Substitutions in an antibody Fv against a DUF5340 protein

The target was a DUF5340 domain-containing protein from Cyanophyceae.

Target sequence: MSAQQNSSLPVPLPSTIHYEVPLRILEQKTMKAIPIRGSQQQLVHELMVTLRKAVAQQKRLEETFEQAGLPIEHHWSVETIAGEKPSPPQ

Starting Fv, with heavy (HC) and light (LC) chains each numbered sequentially: VH: QVQLQQSGPEDVKPGASVKISCKASGYSVSSSSYEWNWVKQSPGKGLEWLAHIKYDGSAYYNPSLKSRATLTVDKSSSTVYLELRSLTSEDSSVYYCARSDQYSEILALDYWGQGTTVTVSS VL: DIVMTQTPSSLPVSLGDQASISCRSSQSITDSDGDNYLEWYLQKPGQSPKLLIYKASNRFSGVPDRFSGSGSGTDFTLKISRVEAEDLGIYYCFQNYYLPQTFGAGTKLELK

Here is the predicted structure of the unmutated complex.
Amino acid sequence: MSAQQNSSLPVPLPSTIHYEVPLRILEQKTMKAIPIRGSQQQLVHELMVTLRKAVAQQKRLEETFEQAGLPIEHHWSVETIAGEKPSPPQ
Amino acid sequence: QVQLQQSGPEDVKPGASVKISCKASGYSVSSSSYEWNWVKQSPGKGLEWLAHIKYDGSAYYNPSLKSRATLTVDKSSSTVYLELRSLTSEDSSVYYCARSDQYSEILALDYWGQGTTVTVSS
Amino acid sequence: DIVMTQTPSSLPVSLGDQASISCRSSQSITDSDGDNYLEWYLQKPGQSPKLLIYKASNRFSGVPDRFSGSGSGTDFTLKISRVEAEDLGIYYCFQNYYLPQTFGAGTKLELK
Repeated sequence: MSAQQNSSLPVPLPSTIHYEVPLRILEQKTMKAIPIRGSQQQLVHELMVTLRKAVAQQKRLEETFEQAGLPIEHHWSVETIAGEKPSPPQ
Repeated sequence: QVQLQQSGPEDVKPGASVKISCKASGYSVSSSSYEWNWVKQSPGKGLEWLAHIKYDGSAYYNPSLKSRATLTVDKSSSTVYLELRSLTSEDSSVYYCARSDQYSEILALDYWGQGTTVTVSS
Repeated sequence: DIVMTQTPSSLPVSLGDQASISCRSSQSITDSDGDNYLEWYLQKPGQSPKLLIYKASNRFSGVPDRFSGSGSGTDFTLKISRVEAEDLGIYYCFQNYYLPQTFGAGTKLELK
């Protein structure tokens, strides 16, 4: 079945590396630097869980684009889009 | 079909080292999703999780290993290795490799190797 | 380390019985979204362990529907509605929320 997509432009998505790098820092550096029984350990653990779930959600999203015949492309930075988008809040 | 094929049995002397392999087949191992886990089973005892390594070589080791273990990945052969050093009779066990997909909804040890028996005898 | 306490250590049954195995973790293994990081494995004699249940209640592919898992927080249960001969072996619970990941000591399901 041919795709219903009329445009040939790929859907831009972040690379999953954008989630994986902070996850690796939390796992390999942050968890080693905090007190074993401190409240921070649980908060860091929850943040790691959130990052894993974000990667999983993006993989599921990418599967839906593939099933719909929509090409995707991974962007490393916002600058490659050259848009008038506002800066993310800090 | 996913298969994990481990190296054969090892008979070693106390103080020696052993290096066990686990070759993955039936799918591509280029994905950053997979973690390669090692599990120990001593005779008459239960299972003990030892360590995992990701495709990029980053690893976590159970402190019970007392820094005697090293995990490595050979991407070109889709093979993961467990090296155990300074062996004692307490290391005589069956060692399993098992896969998990850290980004899957399953997030479990879904495929296991056949096990490698290590016997440490004086 | 998270201690996983399984009871009973041995569970004698007759074929066709309902069986129930308990697993308790020393800390909660439920995340803020309510996901439970608890798995059940079966190891038959001479075989590698096989995954039965993931996230406390989800059957892995090919696992018969007579197996069901439940629980949250620190208390989890595996039930077998009608035990068959192929179900005999050692059942392990496993948590993968905290490192190091940890198994329970196992429950041997055996014939009376």

All structures and binding changes here came from computational prediction, not from experiment.

Under LC F60A, the interface was predicted to become neither stronger nor weaker. This CDR-L2 position had no steady contact with the target as either phenylalanine or alanine, which probably explains why the ring was dispensable. The starting sequence remained the working design.

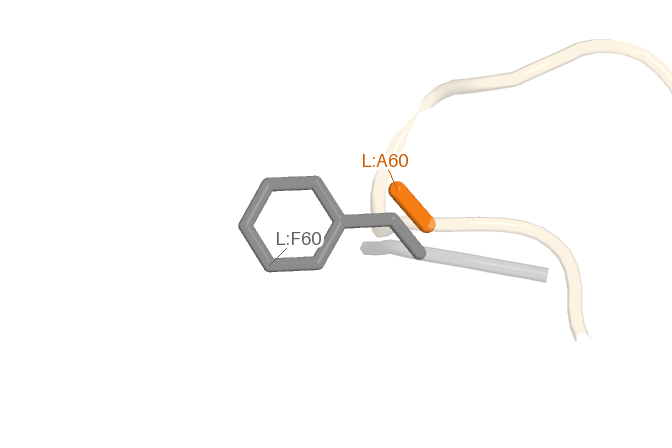
LC F60A, old side chain gray and new orange, with no target residue (blue in other close-ups) near enough to draw. Only one of the repeated predictions is pictured each time, with dashes for its possible hydrogen bonds; the discussion ignores those that don't recur across predictions.

The predicted bottom line on HC S33L with LC D31E/Y98R was far poorer binding. LC D31 had formed a salt bridge with target K53, LC Y98 had engaged target Q42 and H45, and HC S33 had only grazed target K59. The variant could not be placed reliably on the target and was dropped, with no single substitution identifiable as the cause.

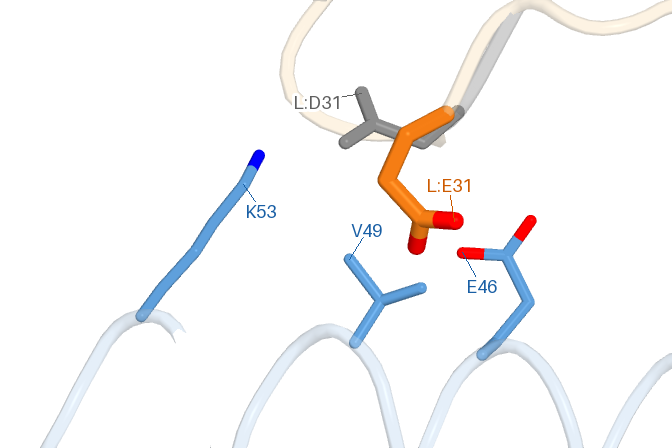
LC D31E laid onto the earlier pose, with target E46, V49 and K53.

Binding was modelled for LC Y97S, which hurt it severely. In CDR-L3, the tyrosine had rested against target H45 and hydrogen-bonded to target E46. With serine, no convincing binding arrangement emerged, suggesting that so small a side chain could not replace the ring's surface. The tyrosine stayed.

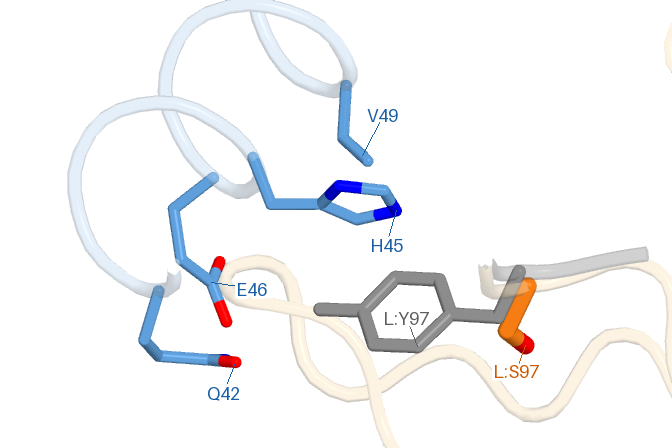
LC Y97S laid onto the earlier pose, with target Q42, H45, E46 and V49.

Carrying HC S33L and LC Y98L, the modelled complex appeared far less stable than the working design. Its geometry was uncertain, and it was discarded. Leucine cannot reproduce LC Y98's hydrogen bond to target Q42 or its flat face against target H45, but HC S33L was again present and could also have been responsible.

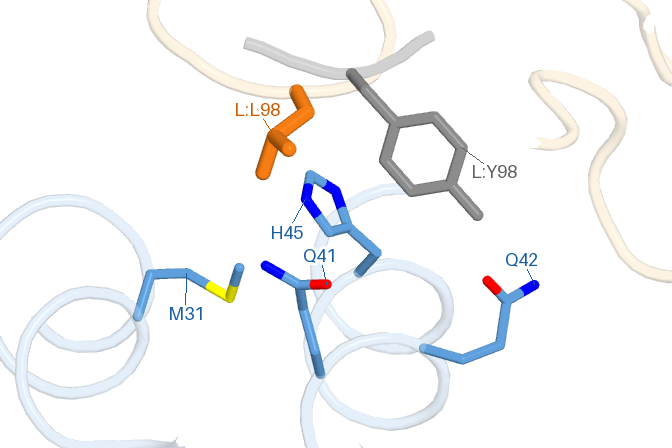
LC Y98L, with target M31, Q41, Q42 and H45.

Given HC S33D/K54Y, the binder was expected to bind about as strongly as before. HC D33 in CDR-H1 gained a salt bridge with target K59. In CDR-H2, HC Y54 traded lysine's salt bridge to target E27 for a hydrogen bond and lay against target R24 and E27. Gains and losses may have cancelled, and the pair was not kept.

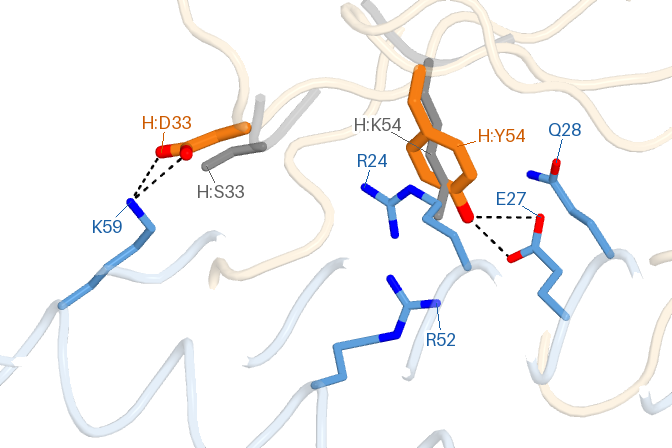
HC S33D/K54Y, with target R24, E27, Q28, R52 and K59.

The LC S32Y variant, modelled with the target, was seemingly a stronger binder. The CDR-L1 serine had hydrogen-bonded to target E46, whereas tyrosine stretched across target E46, V49 and T50 and hydrogen-bonded to T50. Covering more of this surface plausibly outweighed the lost bonds to E46, including that from LC Y97. This became the working design.

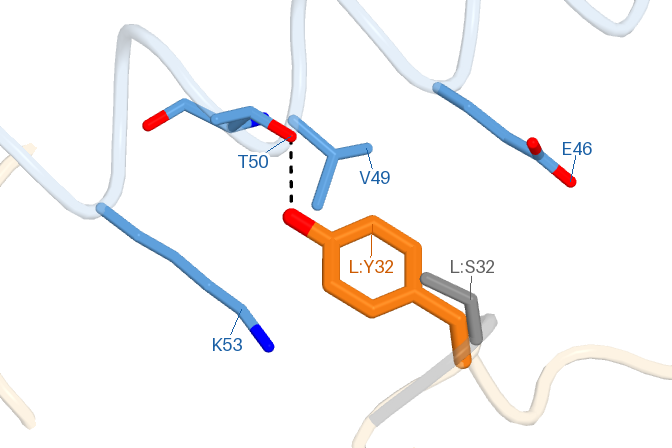
LC S32Y, with target E46, V49, T50 and K53.

Under HC K54Y with LC Y97F/L99Q, the predicted interface became weaker. HC Y54 gave up the salt bridge to target E27 and only brushed the surface, while LC Q99 hydrogen-bonded to E27 and LC F97 kept hold of target H45. The glutamine may have competed with the new tyrosine for E27, though their effects were not separated. None was retained.

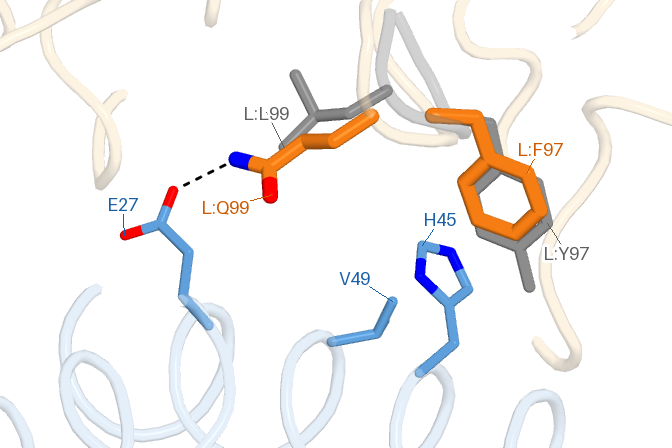
LC Y97F/L99Q, with target E27, H45 and V49.

For LC Y32K/Y98I, the computed verdict was poorer binding. LC K32 scarcely reached target T50, where tyrosine had made broad contact, and LC I98 stayed against target H45 but could not hydrogen-bond to target Q42. Either loss could have mattered, and both tyrosines stayed.

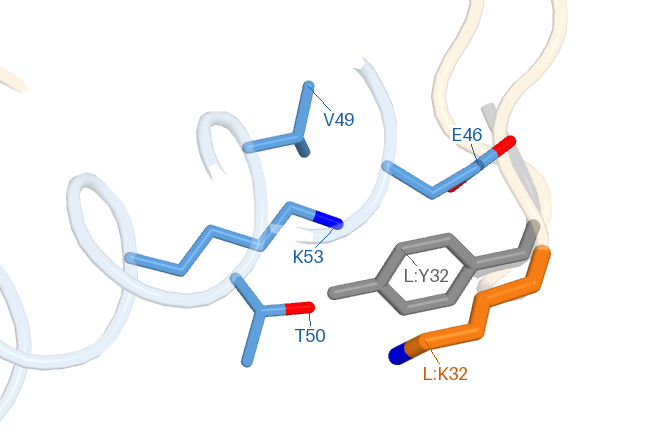
LC Y32K, with target E46, V49, T50 and K53.

Binding was computed for HC Y103N, which weakened it greatly. This CDR-H3 tyrosine had nestled among target E20, L23, R52, V55, A56 and K59, and the asparagine variant had no dependable placement. A large ring probably suits this patch of small hydrophobic residues and long charged side chains, whose carbon stems also offer packing surface. The substitution was rejected.

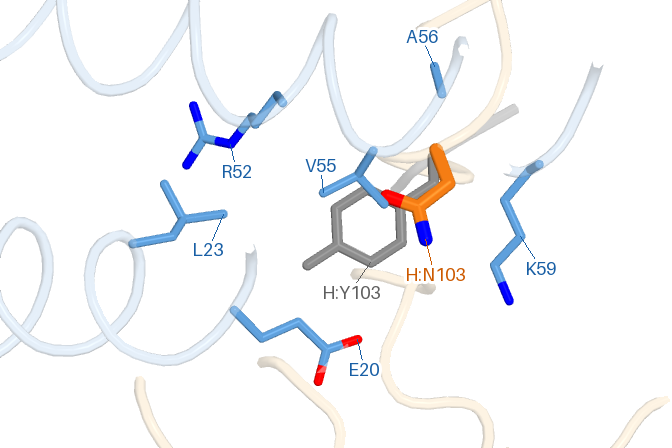
HC Y103N, with target E20, L23, R52, V55, A56 and K59.

Carrying LC Y97F, the predicted complex appeared about as stable as the working design. Phenylalanine remained against target H45 and also reached V49, although neighbouring LC Y98 lost its hydrogen bond to target Q42. Set beside the serine result, this suggested that the ring mattered more than the hydroxyl. The working design was unchanged.

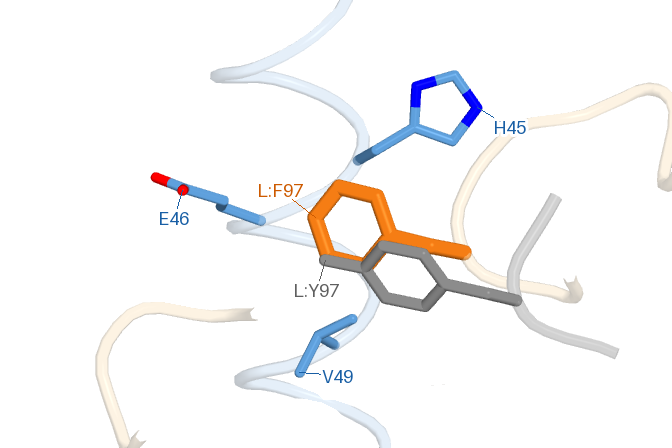
LC Y97F, with target H45, E46 and V49.

With HC S33R/L107W and LC Y32S, the binder was expected to hold the target about as strongly. In CDR-H3, HC W107 touched target K53 as well as R52, and LC S32 regained its bonds to target E46. However, HC R33 lost serine's hydrogen bond to target K59, the binder shifted, and HC Y103 lost part of its packing. These effects may have balanced, and nothing was carried forward.

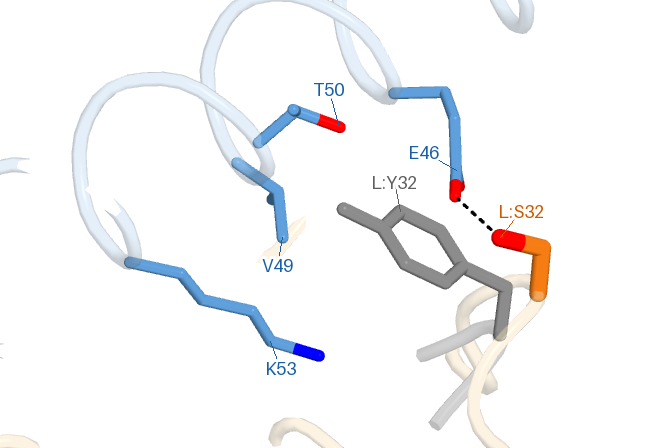
LC Y32S, with target E46, V49, T50 and K53.

The HC S33D variant, modelled in the complex, seemed no different as a binder. A salt bridge replaced the hydrogen bond to target K59, but HC S32, Y103 and L107 lost contacts with target E20, L23 and R52, respectively. The attractive charge pair apparently brought no net gain, so serine stayed.

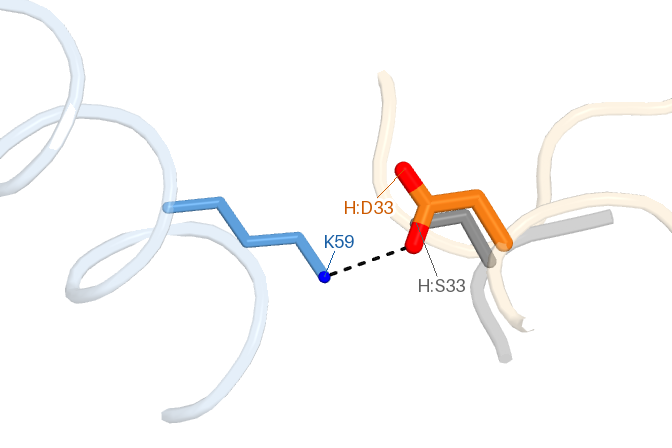
HC S33D, with target K59.

Under HC S32G/S33K/L107P, the interface was predicted to become far weaker. Glycine lost the hydrogen bond to target E20, lysine hardly met the similarly charged target K59, and proline no longer rested on target R52. The salt bridge from HC K54 to target E27 also disappeared. Each substitution removed an interaction, so the blame could not be divided, and all were dropped.

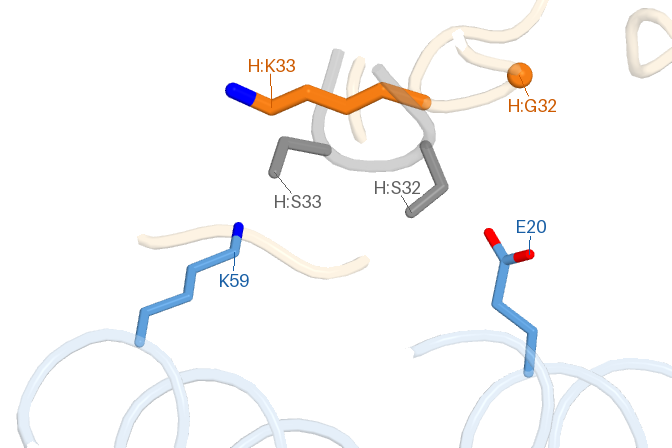
HC S32G/S33K, with target E20 and K59.

The predicted bottom line on HC L107W with LC I29L/Y32S was improved binding. Tryptophan lay against target R52, as leucine had, and HC E35 gained a salt bridge to that arginine, despite nearing the negatively charged target E27. LC S32 returned to bonding with target E46, while LC L29 had no steady target contact.

An aromatic face suits arginine's flat, charged end, but that cannot be the whole explanation. HC L107W and LC Y32S had given no gain when accompanied by HC S33R instead of LC I29L. Either that arginine had been a burden or LC L29 helped indirectly. The whole set entered the working design.

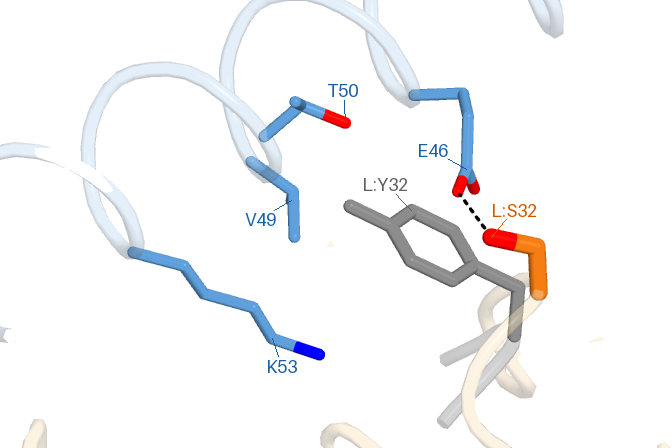
LC Y32S, with target E46, V49, T50 and K53.

Binding was modelled for HC K54Y with LC Y97F, which together helped it. HC K54 had paired with target E27 but now also sat near the positive target R52. Tyrosine removed that likely repulsion, hydrogen-bonded to both and leaned on target R24. LC F97 lost a hydrogen bond to target E46 but spread across H45, E46 and V49. Both were kept. Neither had featured in a gain on earlier backgrounds, so the benefit probably depended on their surroundings.

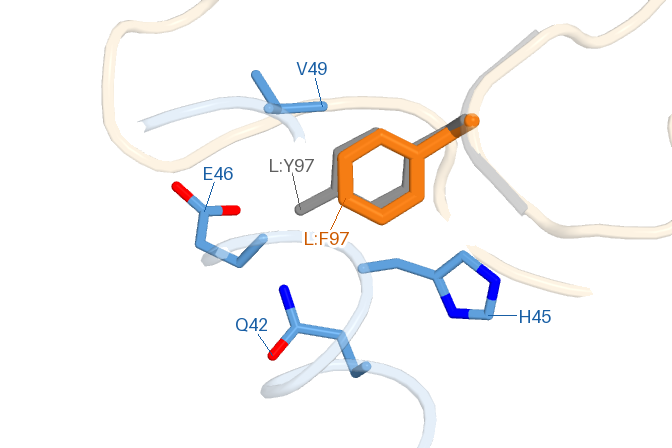
LC Y97F, with target Q42, H45, E46 and V49.

Carrying HC W107P, the computed complex appeared far less stable than the working design. Proline made no lasting target contact, and HC Q102 and Y103 also let go of target R52. New salt bridges from HC D101 and E105 to target K59 and R60 did not compensate. Proline may have reshaped CDR-H3 as well as removing the ring, and tryptophan was retained.

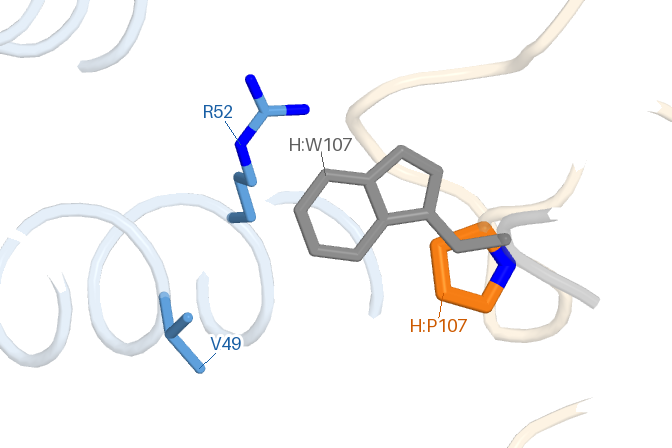
HC W107P, with target V49 and R52.

Given HC S33D/W107P and LC L99Q, the binder was expected to bind far less strongly. No trustworthy arrangement on the target was found. Proline was the likeliest cause, having been so damaging alone, although replacing LC L99, which had lain against target E27, may have contributed. The variant was set aside.

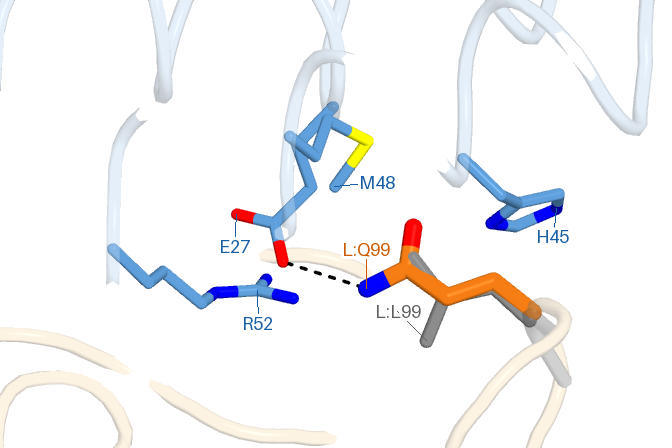
LC L99Q, with target E27, H45, M48 and R52.

The best design overall carried HC K54Y/L107W and LC I29L/Y97F, with LC S32 back as it began. It was predicted to bind far better than the start, with moderate confidence in the modelled interface.

Final sequence: VH: QVQLQQSGPEDVKPGASVKISCKASGYSVSSSSYEWNWVKQSPGKGLEWLAHIYYDGSAYYNPSLKSRATLTVDKSSSTVYLELRSLTSEDSSVYYCARSDQYSEIWALDYWGQGTTVTVSS VL: DIVMTQTPSSLPVSLGDQASISCRSSQSLTDSDGDNYLEWYLQKPGQSPKLLIYKASNRFSGVPDRFSGSGSGTDFTLKISRVEAEDLGIYYCFQNFYLPQTFGAGTKLELK

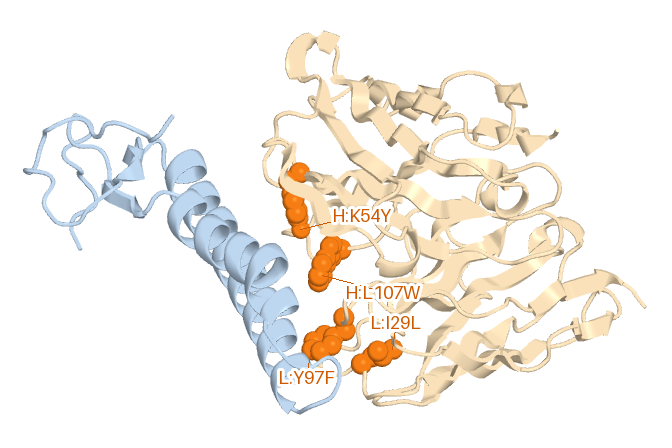
The whole final complex, target pale blue and binder pale orange, with side chains that differ from the start as orange spheres.

Overall, the predictions favored aromatic side chains laid against the target's helices. On the heavy chain, that meant Y103 in the patch around target V55 and A56, W107 against target R52, and Y54 linking target E27 and R52, with HC E35 and Q102 as polar partners for the same arginine. On the light chain, it meant a ring at position 97 over target H45 and V49, with the hydroxyl optional, and probably tyrosine at 98, though that was never changed alone. LC D31, D33 and D35 supplied negative charge around target K53, and LC position 32 accommodated either serine or tyrosine.

The predictions argued most clearly against small polar replacements at HC 103 or LC 97, and against proline at HC 107. Extra salt bridges to target K59 brought no evident gain. The favored designs preserved their aromatic packing and surrounded target R52 with rings, hydrogen-bond partners and negative charge.